# Recognizing a mixed surface on UPF0102 protein Hhal_2103

This site on the gammaproteobacterial UPF0102 protein Hhal_2103 combines an exposed tryptophan, nonpolar strand residues and charged loops. An antibody Fv must cover the nonpolar surface while finding partners for the polar groups from which it displaces water. All structures and binding outcomes here are computed predictions, not measurements.

Target: MMAPQTTRNDPRQRGQEAEERARAYLEGQGLQTLARNFRTRRGEIDLIMADGGVTVFVEVRRRSHPGYGGATASVDRRKRQRLSRAASAWLARHPGWARFDVVATDGHEVHWVRDAFREES

Starting Fv: VH: QVQLQQSGPRLVRPSQTLSLTCAISGDSITGQNQAWSWIRQSPSRGLEWLGRTFNGPEWGNDYAVSVKSRITVNPDTSRNQFTLQLNSVTPEDTALYYCAREKRVSPFFRGSYLDYWGQGTLVTVSS VL: QSALTQPASVSGSPGQSITISCTGTSSDVGYLGYVNWYQQHPDKAPKVLLYEDSKRASGVSSRFSGSKSGNTASLTISGLQAEDQADYHCSSLDSSDRWVFGGGTKLTVL

The predicted pose of the binder on its target:
């Protein structure tokens, strides 16, 4: 793979760095990575992790003010619906118990919210 | 129908391990649409959930904070049962112990409830 | 530990309606959670009446209904009957998927 041609201010590169930081943090907490950037026609999930017997669907957020607002308040209903649809697609092929987590990062600190929101139909 | 049959000793001395077994009929412990829990009840604390085991990417467990350092809940797939071990018991662990099935109505725990319960085992911890 | 709050006792006469409350937080009773209700007769295991706040379990009479507003869930028993005399427990999962129970409500049918 060729090295990135863009500056560190590239939004795509910053998003990839945030997701890798979240993934590494969660693995450091004992979770195992199952998939990255899982996509369906109706939604996508940034990270899918195993926390022991639980499948964890992770939304990764970049934050300018890490202490401002709750992680649940920052994931709107439309996004929750899309995440839930993608999660259902995953679970159809990989049955099991699951939850949604949010990881927010400002580039160096990681804020992990377990069970941050429930599924949306 | 699903039935949960409990067994185990009713008297345990302080500092010993409380061990109970819950045998399952009419369902399989390996199913991924259920989880298997232990709950206890006492006059002073009411109903108190202790922990669960469940099948997923691997077998998982969740435990109540109050007993997390002393509890183990294990599946026994060959016998279609699950067990409770509670170490270092004290008289405060005297209670009526239940096993129960957590029925999933969605892929998430929050859409579940305890639909089948064992008959209960009164365990006394005393010298 | 986050316990759900229920009144210790309630009473009613046959044919009347009574309501039992269950108060918690947004993460167990409120937006993020679902409340289940269990009936327990003396010397018997609990039996589920309602799940997901208001859905009746199989075989449960329509006299039992549930509702939720904010962080308070309610069980309503209409047309009260003598056999409704029992303990009633609410339950929900906390933010770490651990079951929490209310302290229980003793219903006396006068």
């Amino acid at each position: 793979m060729m090295a990135p041609q863009t500056t560190r201010n590239d939004p795509r590169q910053r998003g990839q760095e945030a997701e890798e930081r979240a993934r590494a943090y969660l693995e450091g907490q004992g979770l195992q990575t199952l998939a990255r950037n899982f996509r369906t026609r109706r939604g996508e999930i940034d990270l899918i992790m195993a926390d022991g017997g639980v499948t964890v669907f992770v939304e990764v957020r970049r934050r300018s003010h890490p202490g401002y607002g709750g992680a649940t308040a920052s994931v709107d209903r439309r996004k929750r619906q899309r995440l839930s649809r993608a999660a259902s697609a995953w679970l159809a092929r990989h049955p099991g118990w699951a939850r949604f987590d949010v990881v927010a990062t400002d580039g160096h600190e990681v804020h992990w919210v377990r069970d941050a929101f429930r599924e949306e139909s | 129908q699903v039935q949960l049959q409990q067994s185990g000793p009713r008297l345990v001395r302080p500092s010993q391990t409380l061990s109970l077994t819950c045998a399952i009929s009419g369902d399989s412990i390996t199913g991924q649409n259920q989880a298997w829990s232990w709950i206890r009840q006492s006059p002073s604390r009411g109903l108190e959930w202790l922990g669960r085991t469940f099948n997923g990417p691997e077998w998982g467990n969740d435990y109540a904070v109050s007993v997390k350092s002393r509890i183990t809940v294990n599946p026994d797939t060959s016998r279609n049962q699950f067990t409770l071990q509670l170490n270092s018991v004290t008289p405060e662990d005297t209670a009526l112990y239940y096993c129960a099935r957590e029925k999933r109505v969605s892929p998430f725990f929050r859409g579940s409830y305890l639909d089948y319960w064992g008959q209960g085992t009164l365990v006394t911890v005393s010298s | 530990q986050s316990a759900l709050t229920q009144p210790a006792s309630v009473s009613g006469s046959p044919g009347q309606s009574i309501t039992i409350s269950c108060t918690g937080t947004s993460s167990d009773v409120g937006y993020l959670g679902y409340v289940n209700w269990y009936q327990q007769h003396p010397d018997k295991a609990p039996k589920v009446l309602l799940y997901e706040d208001s859905k009746r379990a199989s075989g449960v009479s329509s006299r039992f209904s549930g509702s939720k507003s904010g962080n308070t869930a309610s069980l309503t028993i209409s047309g009260l009957q003598a056999e409704d005399q029992a303990d009633y427990h609410c339950s929900s999962l906390d933010s770490s998927d651990r079951w929490v129970f209310g302290g229980g409500t003793k219903l006396t049918v006068l």

Numbering runs sequentially along each chain. Binder residues are marked VH or VL, and all others belong to the target. Each mutant is compared with the parent sequence, the best design so far.

## Around target W97 and R118

The modeled complex suggests that VH A35G tightens binding. The CDR-H1 alanine rests against W97, whereas glycine only grazes it. Meanwhile, VH E102 gains contact with W97 and VH F109 with V54, so removing the methyl group may let neighbors settle closer. The substitution joins the parent sequence.

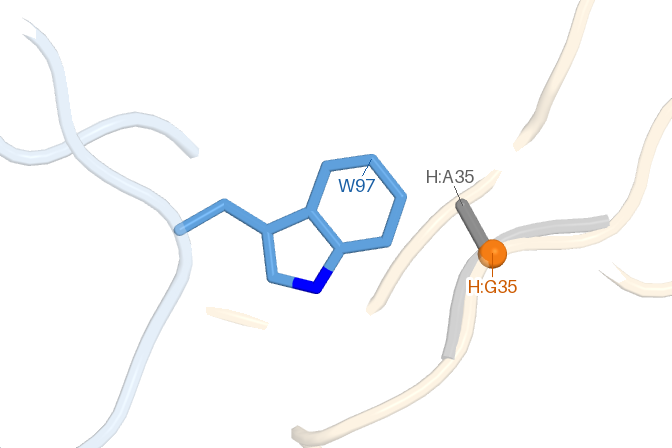
VH A35G beside target W97, with the old side chain gray, the new one orange and the target blue. Dashes in these pictures mark polar contacts in a single prediction; only those that persist from model to model count as bonds in the text.

The predicted affinity of VL G33Y falls behind that of the parent. This CDR-L1 glycine makes a backbone hydrogen bond to R118, which tyrosine merely brushes. VH R104 also loses its hydrogen bond to G96, and VH F108 its contact with R99. Glycine may allow a loop shape that tyrosine disfavors, and it stays.

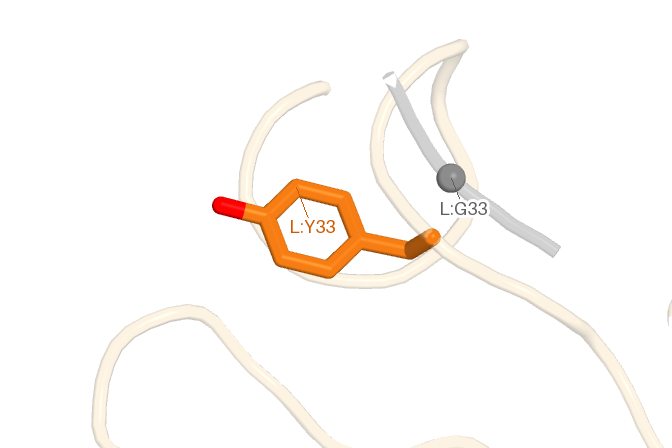
VL G33Y, with no target residue near enough to draw.

For binding, VH R104V is predicted to be very harmful. The CDR-H3 arginine lies against G96 and W97 and hydrogen-bonds to the G96 backbone. Short, branched valine probably cannot cover the same surface, although the mutant yields no reliable structure to inspect. Arginine is kept.

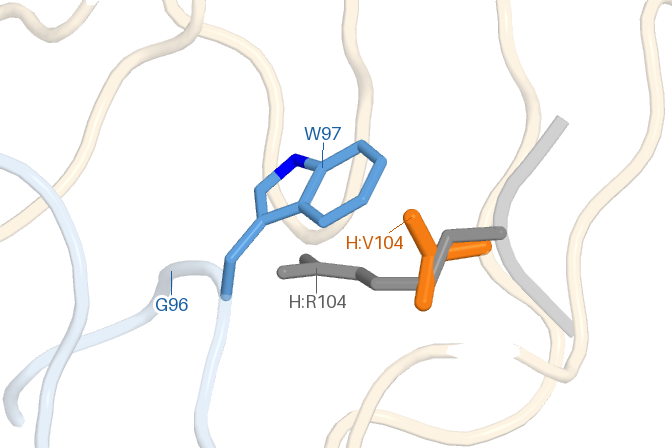
VH R104V with target G96 and W97.

With VH R52L, predicted binding weakens sharply. This CDR-H2 arginine also meets W97, and the mutant cannot be placed with confidence. A flat, cationic guanidinium group can interact favorably with an indole ring in a way leucine cannot, which may explain the loss. The parent stands.

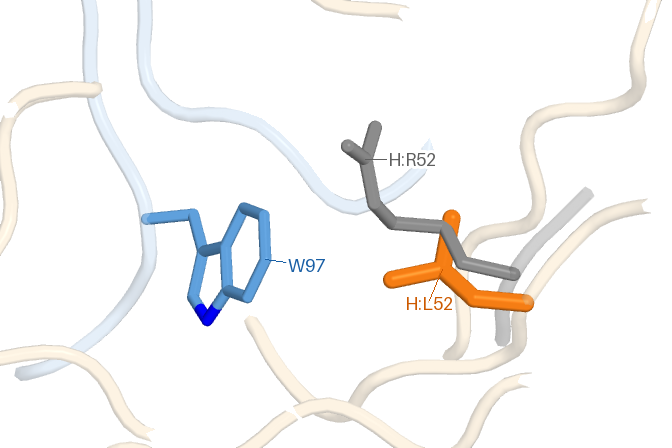
VH R52L with target W97.

## CDR-H3 and the target strands

If the binder undergoes VH V105R, its complex is expected to form more readily. Neither residue touches the target steadily, so direct contact does not explain the gain. Elsewhere, VH P57 reaches V54 and VL L32 gains a backbone hydrogen bond to R118, while VH E102 loosens from W97 and VH R104 loses its bond to G96. The substitution is carried forward.

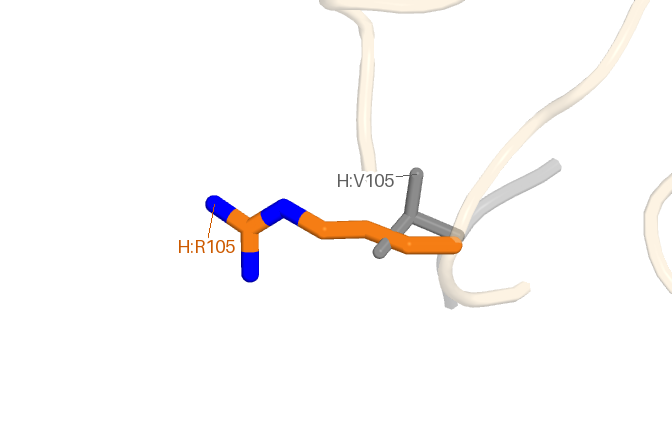
VH V105R, with no target residue near enough to draw.

The double mutant VH P107V with VH F108A is predicted to bind far less strongly than the parent. Proline touches helix residue L91 and shares a main-chain hydrogen bond with A98, while phenylalanine spreads over F57, L91, A98, R99, F100 and E119. Losing ring rigidity and aromatic surface could both matter, but the mutant has no dependable structure and the effects cannot be separated. Neither substitution is kept.

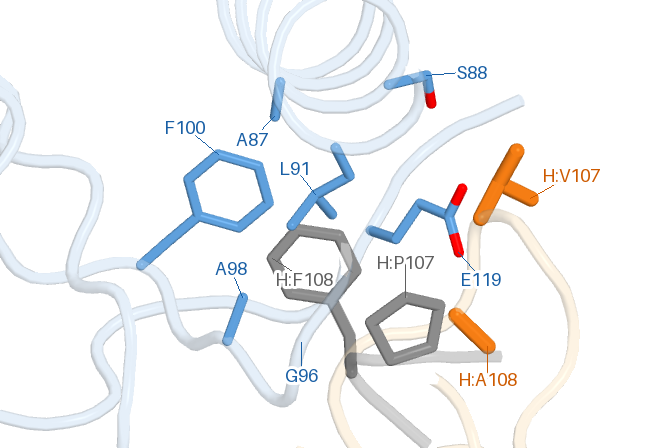
VH P107V and VH F108A with target A87, S88, L91, G96, A98, F100 and E119.

Modeling suggests that VH E102W loosens binding. Tryptophan presses against W97, which glutamate only skims, and VH S112 gains contact there too. However, VH R52 leaves W97, VL L32 loses its bond to R118, and VL K68 approaches that like-charged arginine. The bulky ring may displace better interactions than it supplies, and glutamate remains.

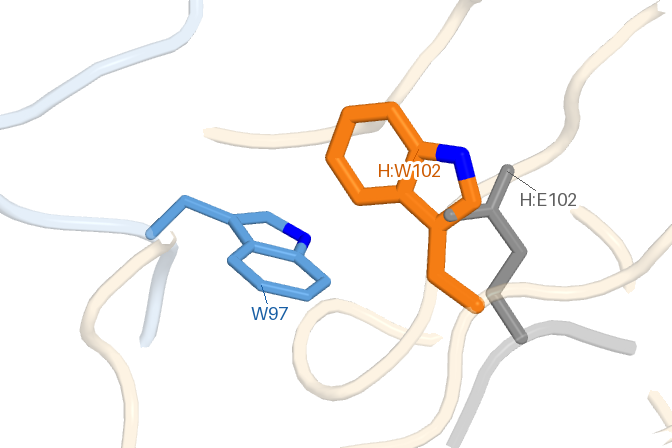
VH E102W with target W97.

## The VH loops around target P95, W97 and G53

The computed affinity of VH Q32E comes out about even with the parent. Glutamine and glutamate both lean on P95 from CDR-H1, suggesting that their shared shape matters more than charge. The parent sequence is unchanged.

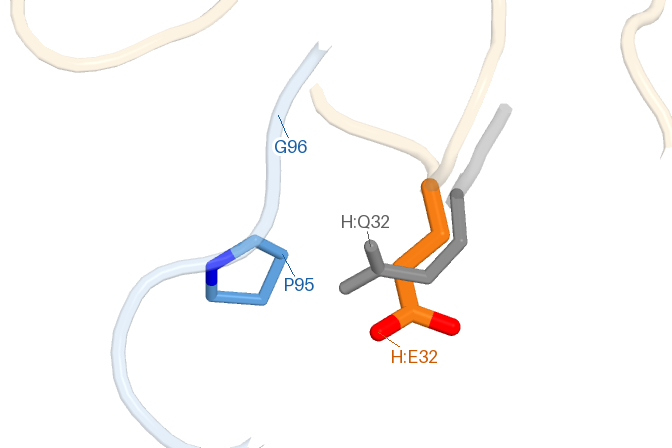
VH Q32E with target P95 and G96.

Combining VH Q34M with VH R104V is predicted to harm binding greatly. Methionine, like glutamine, hardly reaches W97, and valine keeps arginine's contact with that ring. The contacts therefore do not explain the loss, though it echoes the result for valine alone. Both substitutions are dropped.

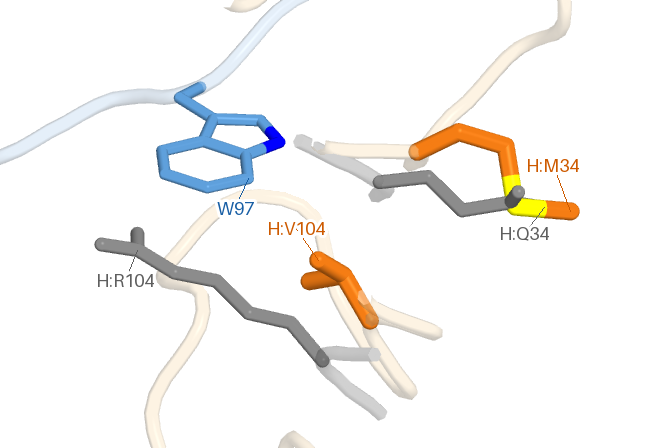
VH Q34M and VH R104V with target W97.

With VH R52T, modeled binding becomes much weaker. Arginine lies against W97, but no trustworthy arrangement emerges for threonine. A small polar residue thus fares poorly, as nonpolar leucine does, which points to a need for arginine's reach or charge. The parent is retained.

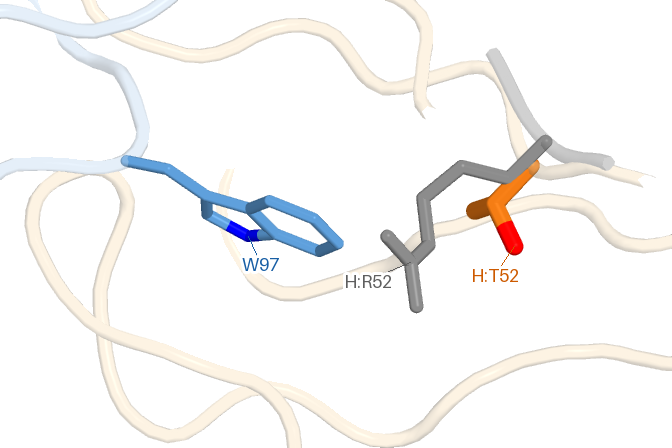
VH R52T laid onto the parent's pose, with target W97.

If VH R52T is paired with VH G60N, the complex is expected to form far less readily. In the parent, the arginine meets W97 and the glycine grazes G53, but the mutant's placement is uncertain. Threonine alone already brings a large loss, and asparagine does not rescue it. Neither is adopted.

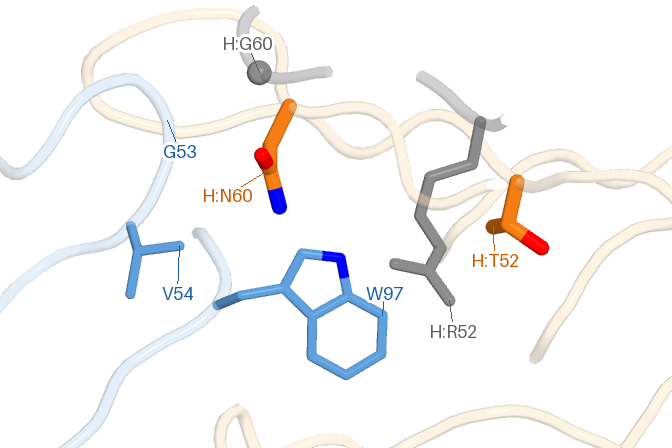
VH R52T and VH G60N with target G53, V54 and W97.

The VH R104I mutant is predicted to bind much less strongly than the parent. Arginine still covers W97, whereas isoleucine gives no convincing complex and is discarded. Because this parent already lacks the hydrogen bond to G96, the likelier cause is the exchange of a long, flat-ended cation for a branched hydrocarbon.

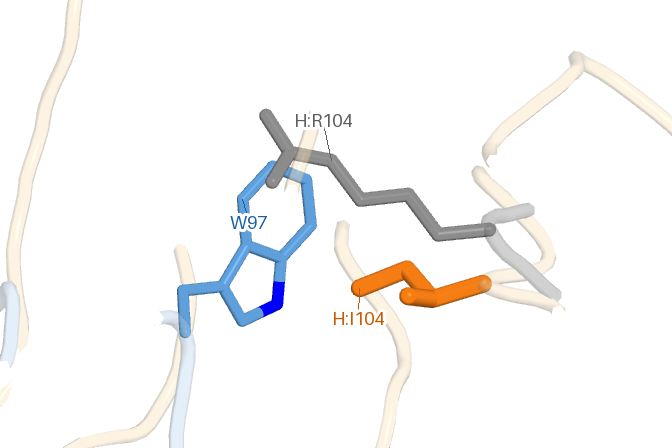
VH R104I with target W97.

The modeled complex suggests that VH P57F leaves binding about the same. The CDR-H2 proline contacts A50, G53, V54 and T55. Phenylalanine keeps the first two and adds a main-chain hydrogen bond with G53. VH Q32 trades its P95 contact for a backbone bond to W97, while VH R52 loses W97 and VL L32 its bond to R118. Gains and losses appear to cancel, and proline stays.

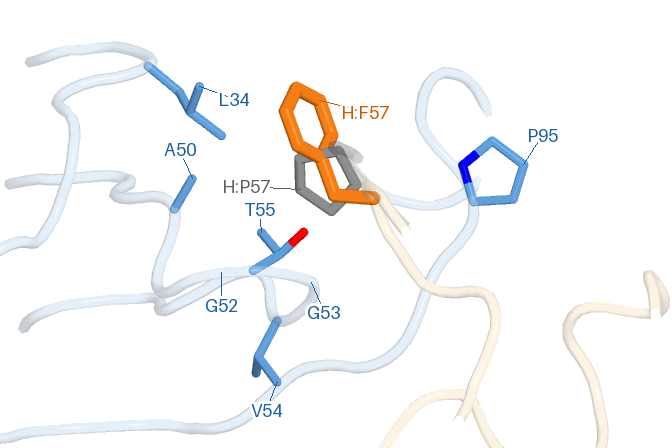
VH P57F with target L34, A50, G52, G53, V54, T55 and P95.

The predicted affinity of VH P107I comes out far behind the parent. Proline's ring restrains CDR-H3, plausibly positioning it to touch L91 and pair with the A98 backbone. Isoleucine is also nonpolar but lacks that restraint, and it gives no reliable bound structure. Proline is kept.

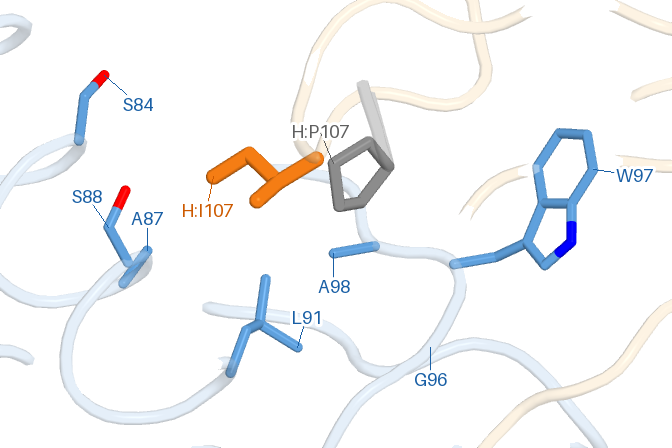
VH P107I with target residues including L91, W97 and A98.

For binding, VH Q34I together with VH R104W is predicted to be harmful. Isoleucine gives up glutamine's faint contact with W97, while tryptophan replaces arginine against that ring. VL D97 gains contact with W97, VL L32 exchanges its R118 hydrogen bond for packing, and VH S106 loses a hydrogen bond to E119. A flat ring may stand in for arginine better than valine or isoleucine does, but the paired substitution clouds that inference. The parent stands.

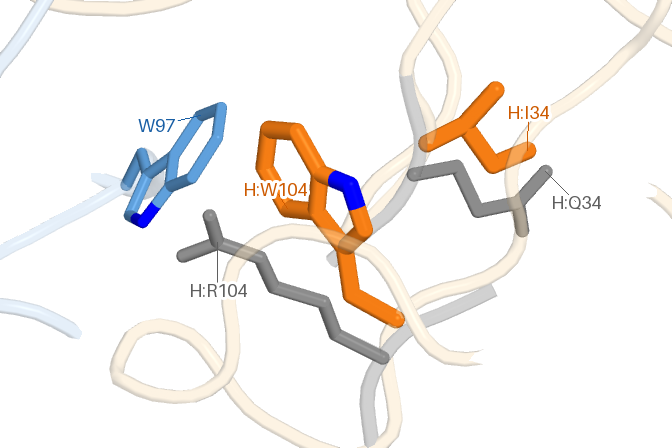
VH Q34I and VH R104W with target W97.

## The VL loops and the interface rim

With VL L32Y, predicted binding improves. Leucine offers a backbone hydrogen bond to R118, whereas tyrosine lies against R118 and hydrogen-bonds to D115. A phenol seems well matched to this charged loop, offering an aromatic face to the arginine and a hydroxyl to the carboxylate. The mutant becomes the parent sequence.

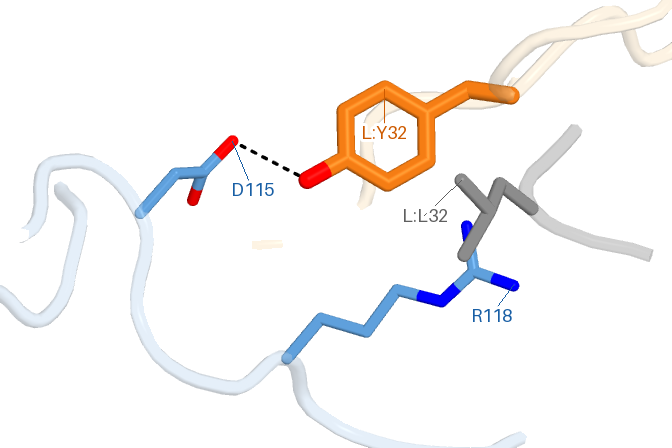
VL L32Y with target D115 and R118.

If the binder takes both VH Q32E and VL D53V, the complex is expected to form more readily. Glutamate preserves the P95 contact, and neither aspartate nor valine in CDR-L2 touches the target steadily. VH N33 gains a backbone hydrogen bond to W97, and VH P107 now meets that residue too. VH Q32E alone is neutral in an earlier parent, so the benefit may arise indirectly from VL D53V or from the combination. Both are kept.

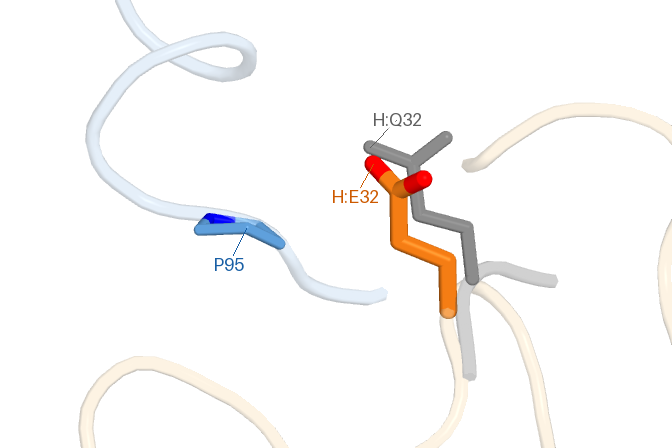
VH Q32E with target P95.

## The interface as a whole

The best design carries VH Q32E, VH A35G, VH V105R, VL L32Y and VL D53V. Its interface is modeled with confidence, and it is predicted to bind far better than the starting Fv.

Final Fv: VH: QVQLQQSGPRLVRPSQTLSLTCAISGDSITGENQGWSWIRQSPSRGLEWLGRTFNGPEWGNDYAVSVKSRITVNPDTSRNQFTLQLNSVTPEDTALYYCAREKRRSPFFRGSYLDYWGQGTLVTVSS VL: QSALTQPASVSGSPGQSITISCTGTSSDVGYYGYVNWYQQHPDKAPKVLLYEVSKRASGVSSRFSGSKSGNTASLTISGLQAEDQADYHCSSLDSSDRWVFGGGTKLTVL

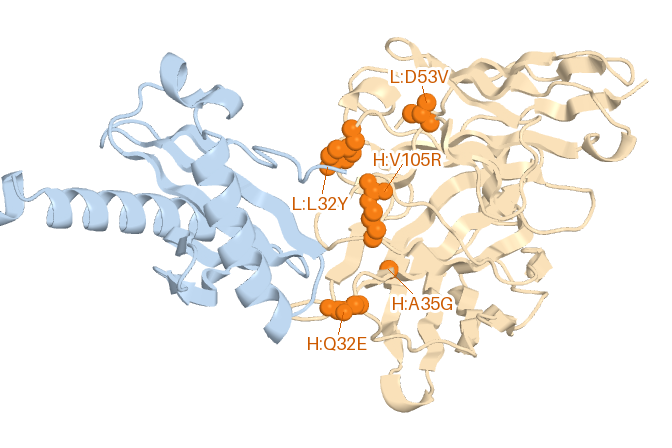
The final complex, with the target pale blue, the binder pale orange and side chains that differ from the start as orange spheres.

The predictions favor enclosing target W97 with long, cationic arginines at VH 52 and VH 104, supported by aromatic VH F54 and a space-saving glycine at VH 35. Along the target strand, they favor rigid VH P107 pairing with the A98 backbone, beside the broad ring of VH F108. At the charged loop, VH R110 forms a salt bridge with D115, and a tyrosine at VL 32 engages both D115 and R118.

VH 32 tolerates glutamine or glutamate and VH 57 proline or phenylalanine, while positions without steady contact, such as VH 105, can still improve predicted binding. The models disfavor shorter, branched replacements for the arginines flanking W97, loss of the CDR-H3 proline, and bulky rings at VH 102 or VL 33.